# Mutating a minibinder against a gammaproteobacterial DNA-binding protein

The target is a DNA-binding protein from Gammaproteobacteria, possibly a single domain of it.

Target sequence: MDHLQAHQYFLNKPEATVSQPFGEGVDVYKVKGKMFATLALGKDMGGENSNIWRINLKCDPDEAQALRDIFSSVLPGYHMNKRLWNTVLLDGSIPQGEIERMIDNSYLLVVKKMPKKAQTSLLYQLH

Starting minibinder, the first template: MIEKLLEELEKLVENAKNTPEALVDLKILFKRVVKDMLEKGKFNERERKRIKLLREILNNTDPKNVEIFKGMFKRINKIAREHRERMKKEEQ

Folding the sequences together gives this model.
């Protein structure tokens, strides 16, 4: 999955919006005002990751540690709560189906914390 | 019995080549190990949740290098080791 595919996958989620609240360079994806993903080029720290696109995704803390153990391109959340967020490098090393699963889970974690009426509406649109 | 499977799995992962044929064989073997752990193991609910995550990753993944399987083995081995330590404490 490349950054254009990730962008489209985020926006295909029900009621997903994109904005740049921190200026150019970081796209922030929200549902009903709650952030579920970010997308940025990894240039801000330099080194081997400076030309690699990254996404940030919300993740269950136990699963987050498992994914970091399995995939070298899954890192503690960059500029995010490291217990609740992973950074995923879009370097081609992680299969597309797994990235899609991680995005789906991030979206659902955010939706699950909403009032039940909002959850029901969003979950219906996913089917 | 699971320990025997883990020993064989370790050898296969350590010696595997990054060829399509070897990666297909590893995926099949890892799916069998995860299935056996869930069906024949005496894991508690927390341990089973972690094993089911590996099953889900395997179902959604066509790994293209051995390093993913090395990471998966490391995770499986950790789950099994912590399970054995928990069982020892419960016997005391």
């Amino acid at each position: 999955m490349d950054h254009l595919q990730a962008h489209q996958y985020f926006l295909n989620k029900p009621e997903a919006t994109v904005s740049q609240p921190f200026g150019e360079g970081v796209d922030v994806y929200k549902v009903k005002g709650k952030m579920f993903a970010t997308l940025a080029l990894g240039k801000d720290m330099g080194g081997e990751n400076s030309n690699i696109w990254r996404i940030n995704l919300k993740c269950d803390p136990d699963e987050a540690q498992a994914l970091r153990d399995i995939f070298s391109s899954v890192l503690p959340g960059y500029h995010m709560n490291k217990r609740l967020w992973n950074t995923v490098l879009l370097d081609g090393s992680i299969p597309q189906g797994e990235i899609e699963r991680m995005i789906d889970n991030s979206y659902l974690l955010v939706v699950k914390k909403m009032p039940k009426k909002a959850q029901t509406s969003l979950l219906y649109q996913l089917h | 019995m699971i320990e025997k499977l883990l020993e064989e799995l370790e050898k296969l992962v350590e010696n595997a080549k990054n060829t399509p044929e070897a990666l297909v064989d590893l995926k099949i073997l890892f799916k069998r190990v995860v299935k056996d752990m869930l069906e024949k193991g005496k894991f508690n609910e927390r341990e089973r949740k972690r094993i089911k995550l590996l099953r889900e990753i395997l179902n959604n993944t066509d790994p293209k290098n051995v390093e993913i399987f090395k990471g998966m083995f490391k995770r499986i081995n950790k789950i099994a080791r912590e399970h054995r330590e928990r069982m020892k404490k419960e016997e005391q």

Every structure and binding effect described here is predicted by computation, not measured.

## N60→K/T61→K/I68→H/G71→Y

This variant ranks far worse, and the model cannot place it reliably. In the template, binder T61 rests against target P95, and binder I68 against target F71. Making both more polar may weaken those contacts, while tyrosine adds bulk where glycine only skims target D69 and I70.

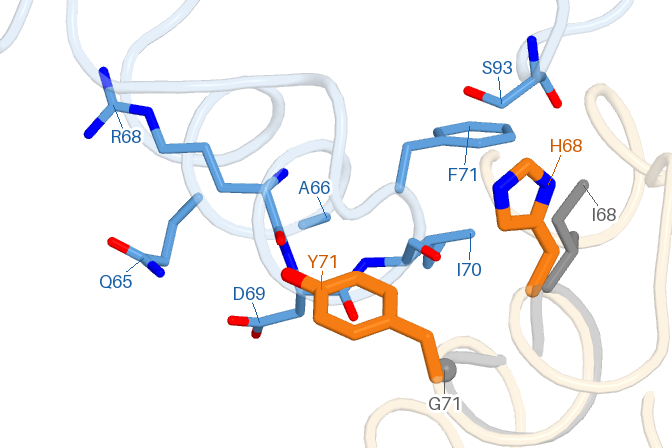
G71→Y and I68→H overlaid on the template's pose near target D69, I70 and F71, with old side chains gray, new ones orange and target residues blue. The close-ups each come from a single predicted structure, whose polar contacts are dashed; a bond that most other predictions lack is treated as absent in the text.

## R50→N/I57→N/T61→V

Computed binding drops sharply, with no dependable pose. Asparagine cannot reproduce binder R50's salt bridge to target D62, and is a polar substitute for I57, which lies against target F71 and E98. Either loss could matter, as could the loop mutation.

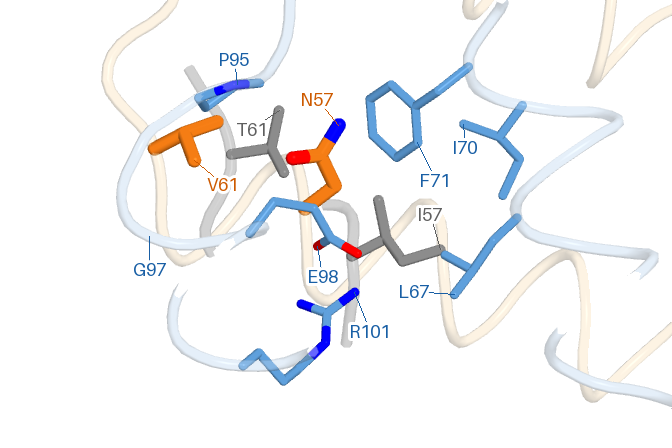
I57→N and T61→V near target F71, P95 and E98.

## L53→Q/I57→V/E67→Y

The calculation disfavors this combination and leaves its docking uncertain. On binder helix 3, the leucine against target E63 turns polar and the isoleucine against target F71 loses a carbon. Position 67 originally just grazes target I70.

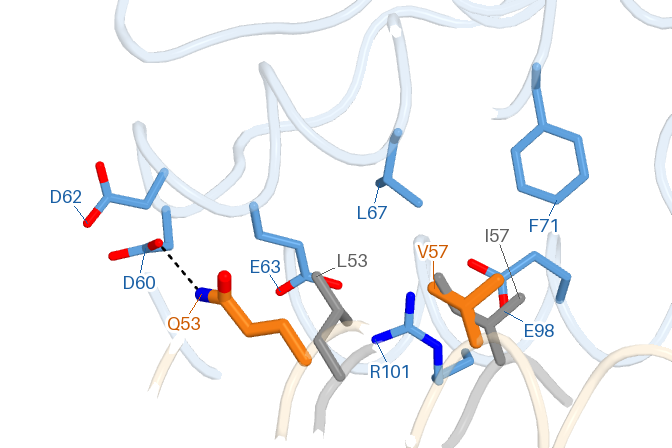
I57→V and L53→Q near target E63, F71 and E98.

## R50→M/I57→L/N60→A/R75→K

By the model, this variant is much less likely to bind, and it has no settled position. Methionine removes the charge facing target D62, leucine reshapes the contact with target F71, and lysine may not reproduce binder R75's fit along target A66, D69 and I70.

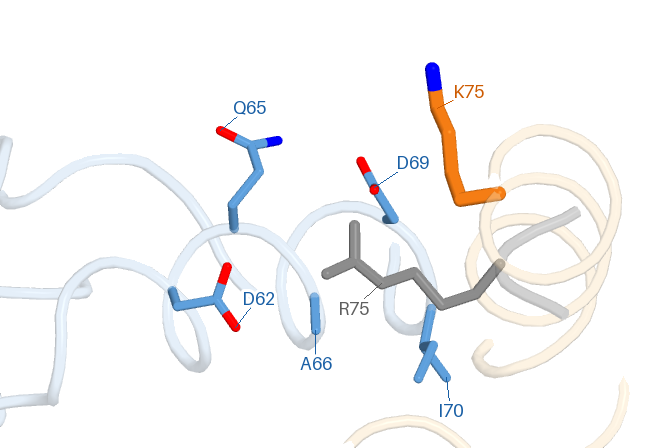
R75→K overlaid on the template's pose near target A66, D69 and I70.

## L53→N

This single mutation ranks worse. Asparagine still touches target E63, but the interface shifts: binder I57, N60 and K74 pick up target I70, E98 and D69 respectively, while binder T61 leaves target P95. Position 53 appears to prefer a nonpolar side chain, even beside a glutamate.

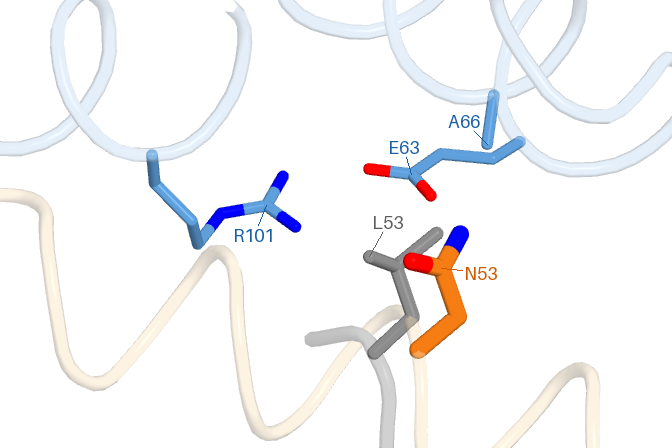
L53→N near target E63 and A66.

## L53→N/I57→L/R75→E

Here computed binding falls a long way, and no trustworthy complex emerges. Besides the asparagine already disfavored alone and a reshaped position 57, the binder now has a glutamate where R75 paired with target D69. The two acids would be expected to repel.

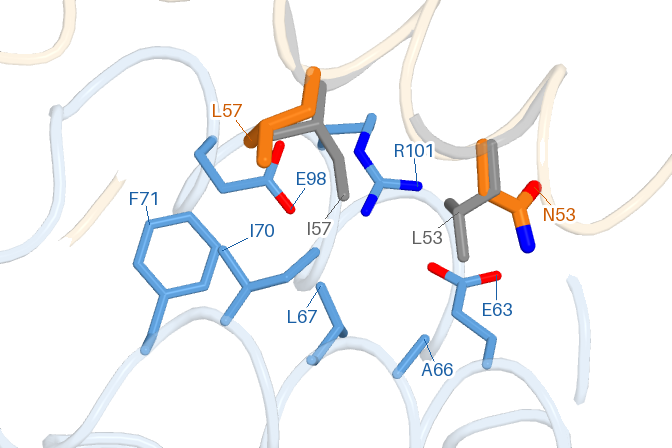
I57→L and L53→N overlaid on the template's pose near target E63, I70 and F71.

## R50→S/L53→M/R75→Q

The ranking is essentially unchanged, and the template stays. Serine lets go of target D62, but binder R46 takes over the salt bridge. Methionine touches target A66 as well as E63, and glutamine keeps R75's packing while hydrogen-bonding to target D69. Neither original arginine seems essential when other contacts compensate.

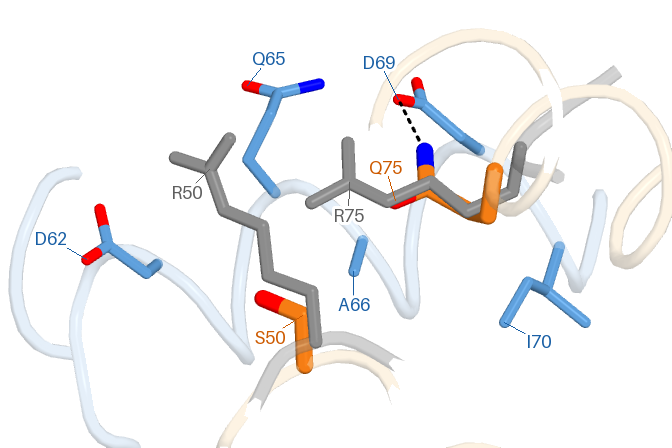
R75→Q and R50→S near target D62, A66 and D69.

## R50→K/L53→D/I68→Y/M72→V

This set is strongly disfavored by the calculation, which finds no convincing placement. Aspartate would put a negative charge beside target E63. On binder helix 4, the side chain against target F71 grows and the one against target I70 shortens, possibly spoiling their fit.

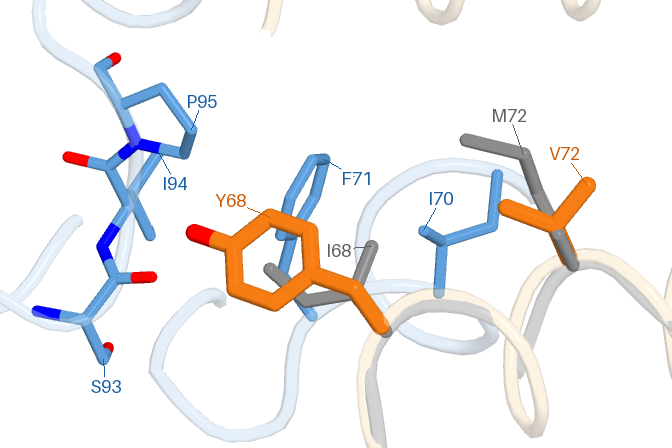
I68→Y and M72→V overlaid on the template's pose near target I70 and F71.

## R50→E/L54→G/I57→L/E67→R

The variant ranks far below the template, its pose unresolved. Glutamate turns the attraction to target D62 into a likely repulsion. Glycine removes binder L54's light touch on target I70 and may also loosen helix 3.

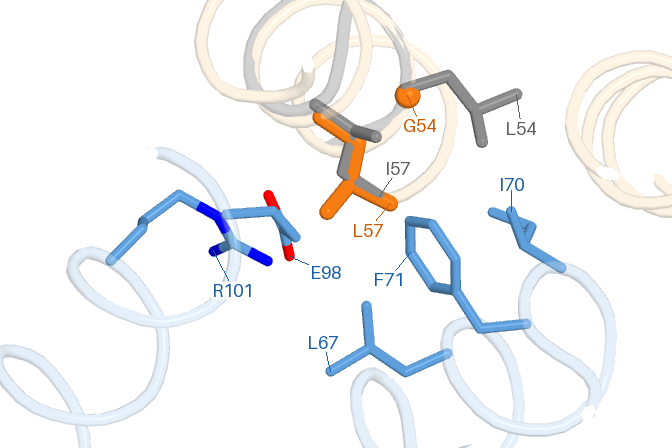
I57→L and L54→G overlaid on the template's pose near target I70 and F71.

## R50→Y

Tyrosine alone makes binding less likely, by the model, and the docking becomes unreliable. The salt bridge to target D62 is no longer possible. Since serine was tolerated here alongside other mutations, the ring's bulk may matter as well as the lost charge.

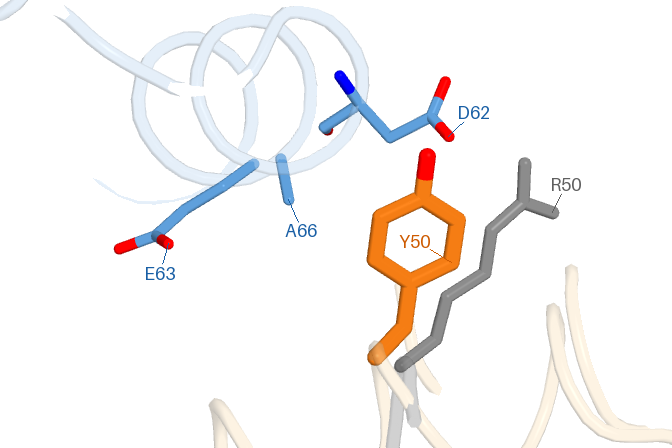
R50→Y near target D62, E63 and A66.

## L54→E/E67→L/M72→L

Computed binding goes down steeply, leaving no clear pose. All three binder positions border target I70, with M72 making the firmest contact. A carboxylate at 54 beside that hydrophobic side chain is a plausible cause, though not an isolated one.

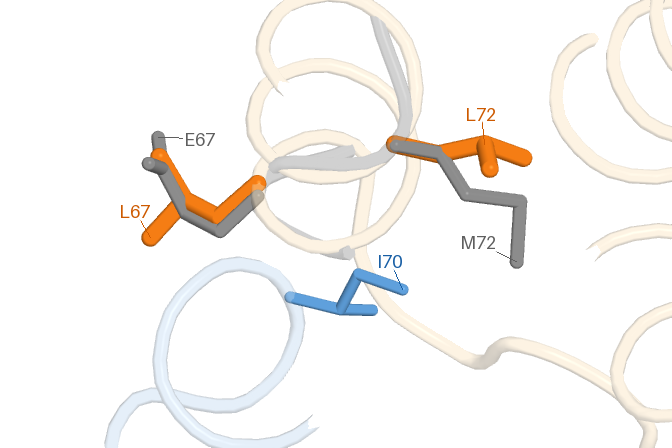
E67→L and M72→L overlaid on the template's pose near target I70.

## E56→H/E67→K/R75→V

This variant ranks better and becomes the template. Histidine stays against target R101, and lysine, like the glutamate before it, only brushes target I70. Valine gives up the salt bridge to target D69 but keeps the contacts with A66 and I70, which suit a small hydrophobic group.

Elsewhere, binder R46 replaces R50 in the salt bridge to target D62, and binder L53 reaches target L67. Removing two glutamates may also help against this acidic surface, but the credit cannot be divided.

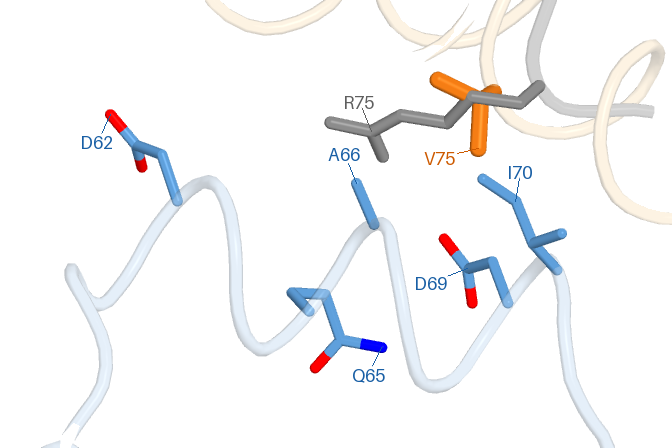
R75→V near target A66, D69 and I70.

## R46→K/I68→V/K74→R

These conservative mutations rank far worse. Lysine still pairs with target D62, though with less packing, and valine still meets target F71. Arginine trades binder K74's packing and salt bridge with target D69 for a hydrogen bond to its backbone, and binder V75 loses target A66. Several small losses may be adding up.

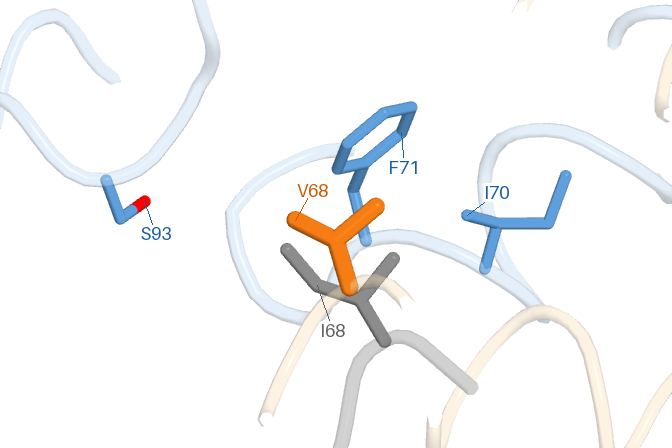
I68→V near target I70 and F71.

## R46→E/R50→W/I57→L/K67→R

The calculation heavily disfavors this variant and cannot dock it with any certainty. Glutamate reverses the binder charge facing target D62, tryptophan may crowd target A66, and leucine changes the branching against target I70 and F71.

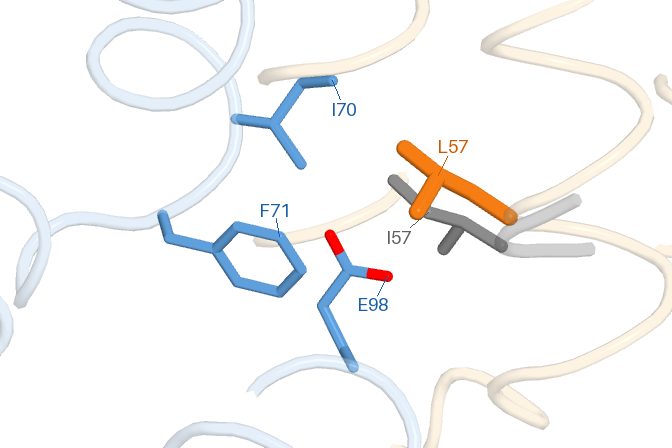
I57→L near target I70, F71 and E98.

## T61→Y

Computed binding goes up, and the tyrosine is carried forward. In the binder loop between helices 3 and 4, threonine touched target P95 and E98. Tyrosine keeps both, adds target G97, and hydrogen-bonds to the backbone of G97 and E98. The gain probably comes from a ring that covers more surface and carries a hydroxyl to the main chain.

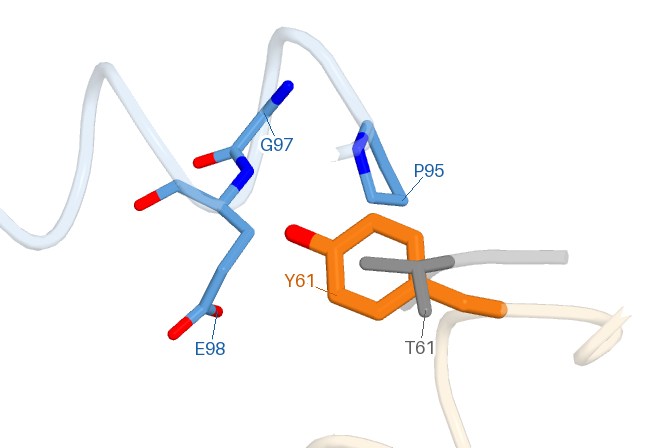
T61→Y near target P95, G97 and E98.

## G71→P/M72→E/K74→Q

Binding becomes much less likely in the model, with no credible pose. Proline probably distorts binder helix 4, glutamate puts a charge against target I70, and glutamine forfeits the salt bridge to target D69.

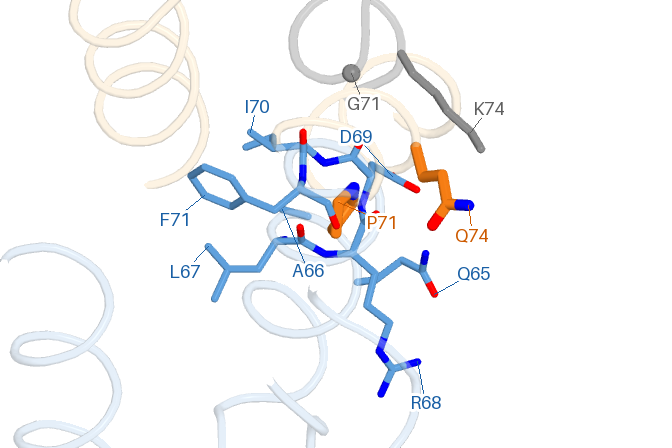
K74→Q and G71→P overlaid on the template's pose near target D69 and I70.

## D36→A/L38→F/F43→L/R46→S

This variant ranks worse. Serine replaces the salt bridge to target D62 with a hydrogen bond, while binder K49 and L53 gain target D60 and A66 respectively. The other mutated positions make no lasting target contact before or after, so the interface does not clearly explain the decline.

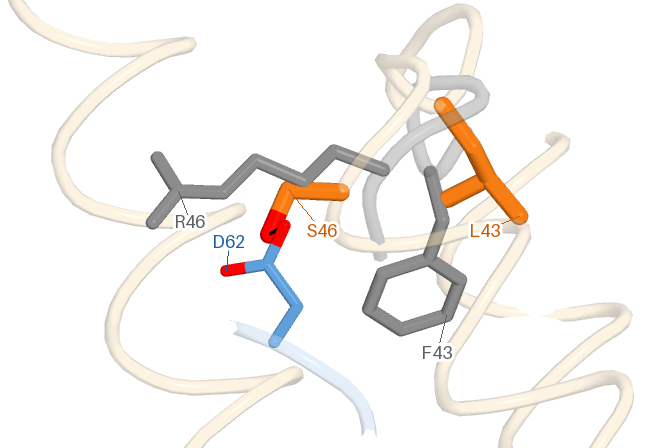
R46→S and F43→L, with target D62.

## V13→L/R46→S/L53→V/P63→L

The calculation favors this variant, which becomes the template. Serine again hydrogen-bonds to target D62, and valine keeps target L67 while adding E63. Binder K49 settles against target D60 and D62, and binder I57 regains target E98. Binder positions 13 and 63 stay off the interface. Because R46→S also appears in a disfavored variant, the accompanying mutations probably make the difference, though none is isolated.

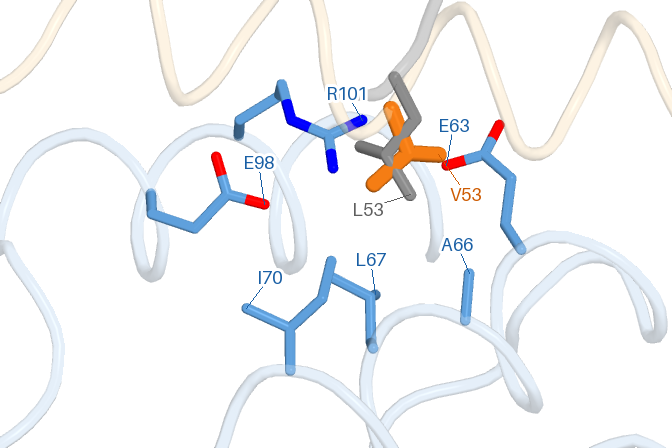
L53→V near target E63, A66 and L67.

## The resulting design

The best design carries V13→L/R46→S/L53→V/E56→H/T61→Y/P63→L/E67→K/R75→V. It ranks far better than the start, and its interface is predicted with confidence.

Final sequence: MIEKLLEELEKLLENAKNTPEALVDLKILFKRVVKDMLEKGKFNESERKRIKVLRHILNNYDLKNVKIFKGMFKVINKIAREHRERMKKEEQ

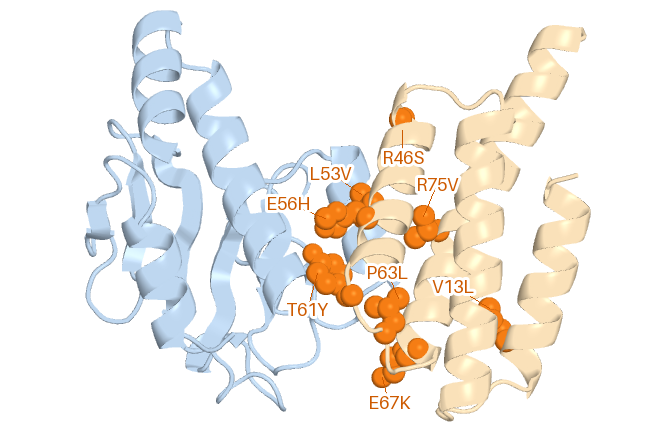
The final complex, with the target pale blue, the binder pale orange and side chains that differ from the start as orange spheres.

## What this target wants

The predictions favor nonpolar cover for target A66, L67, I70 and F71, supplied by binder V53, L54, I57, I68, M72 and V75. Every variant replacing L54, I57, I68 or M72 ranks lower, although always with other mutations present. The best-supported single gain is tyrosine at binder 61, lying against target P95, G97 and E98 and hydrogen-bonding to the backbone. Nearby, binder H56 rests on target R101.

At the acidic rim, the model favors basic or hydrogen-bonding partners: binder K49 for target D60, S46 and R50 around target D62, and K74 and K78 for target D69. Individual salt bridges can be given up when neighbors compensate.

The calculations argue against asparagine at binder 53 and tyrosine at 50. With less certainty, since the evidence comes from combinations, they also disfavor acids facing the target's carboxylates or I70, and proline or a bulky ring at binder 71.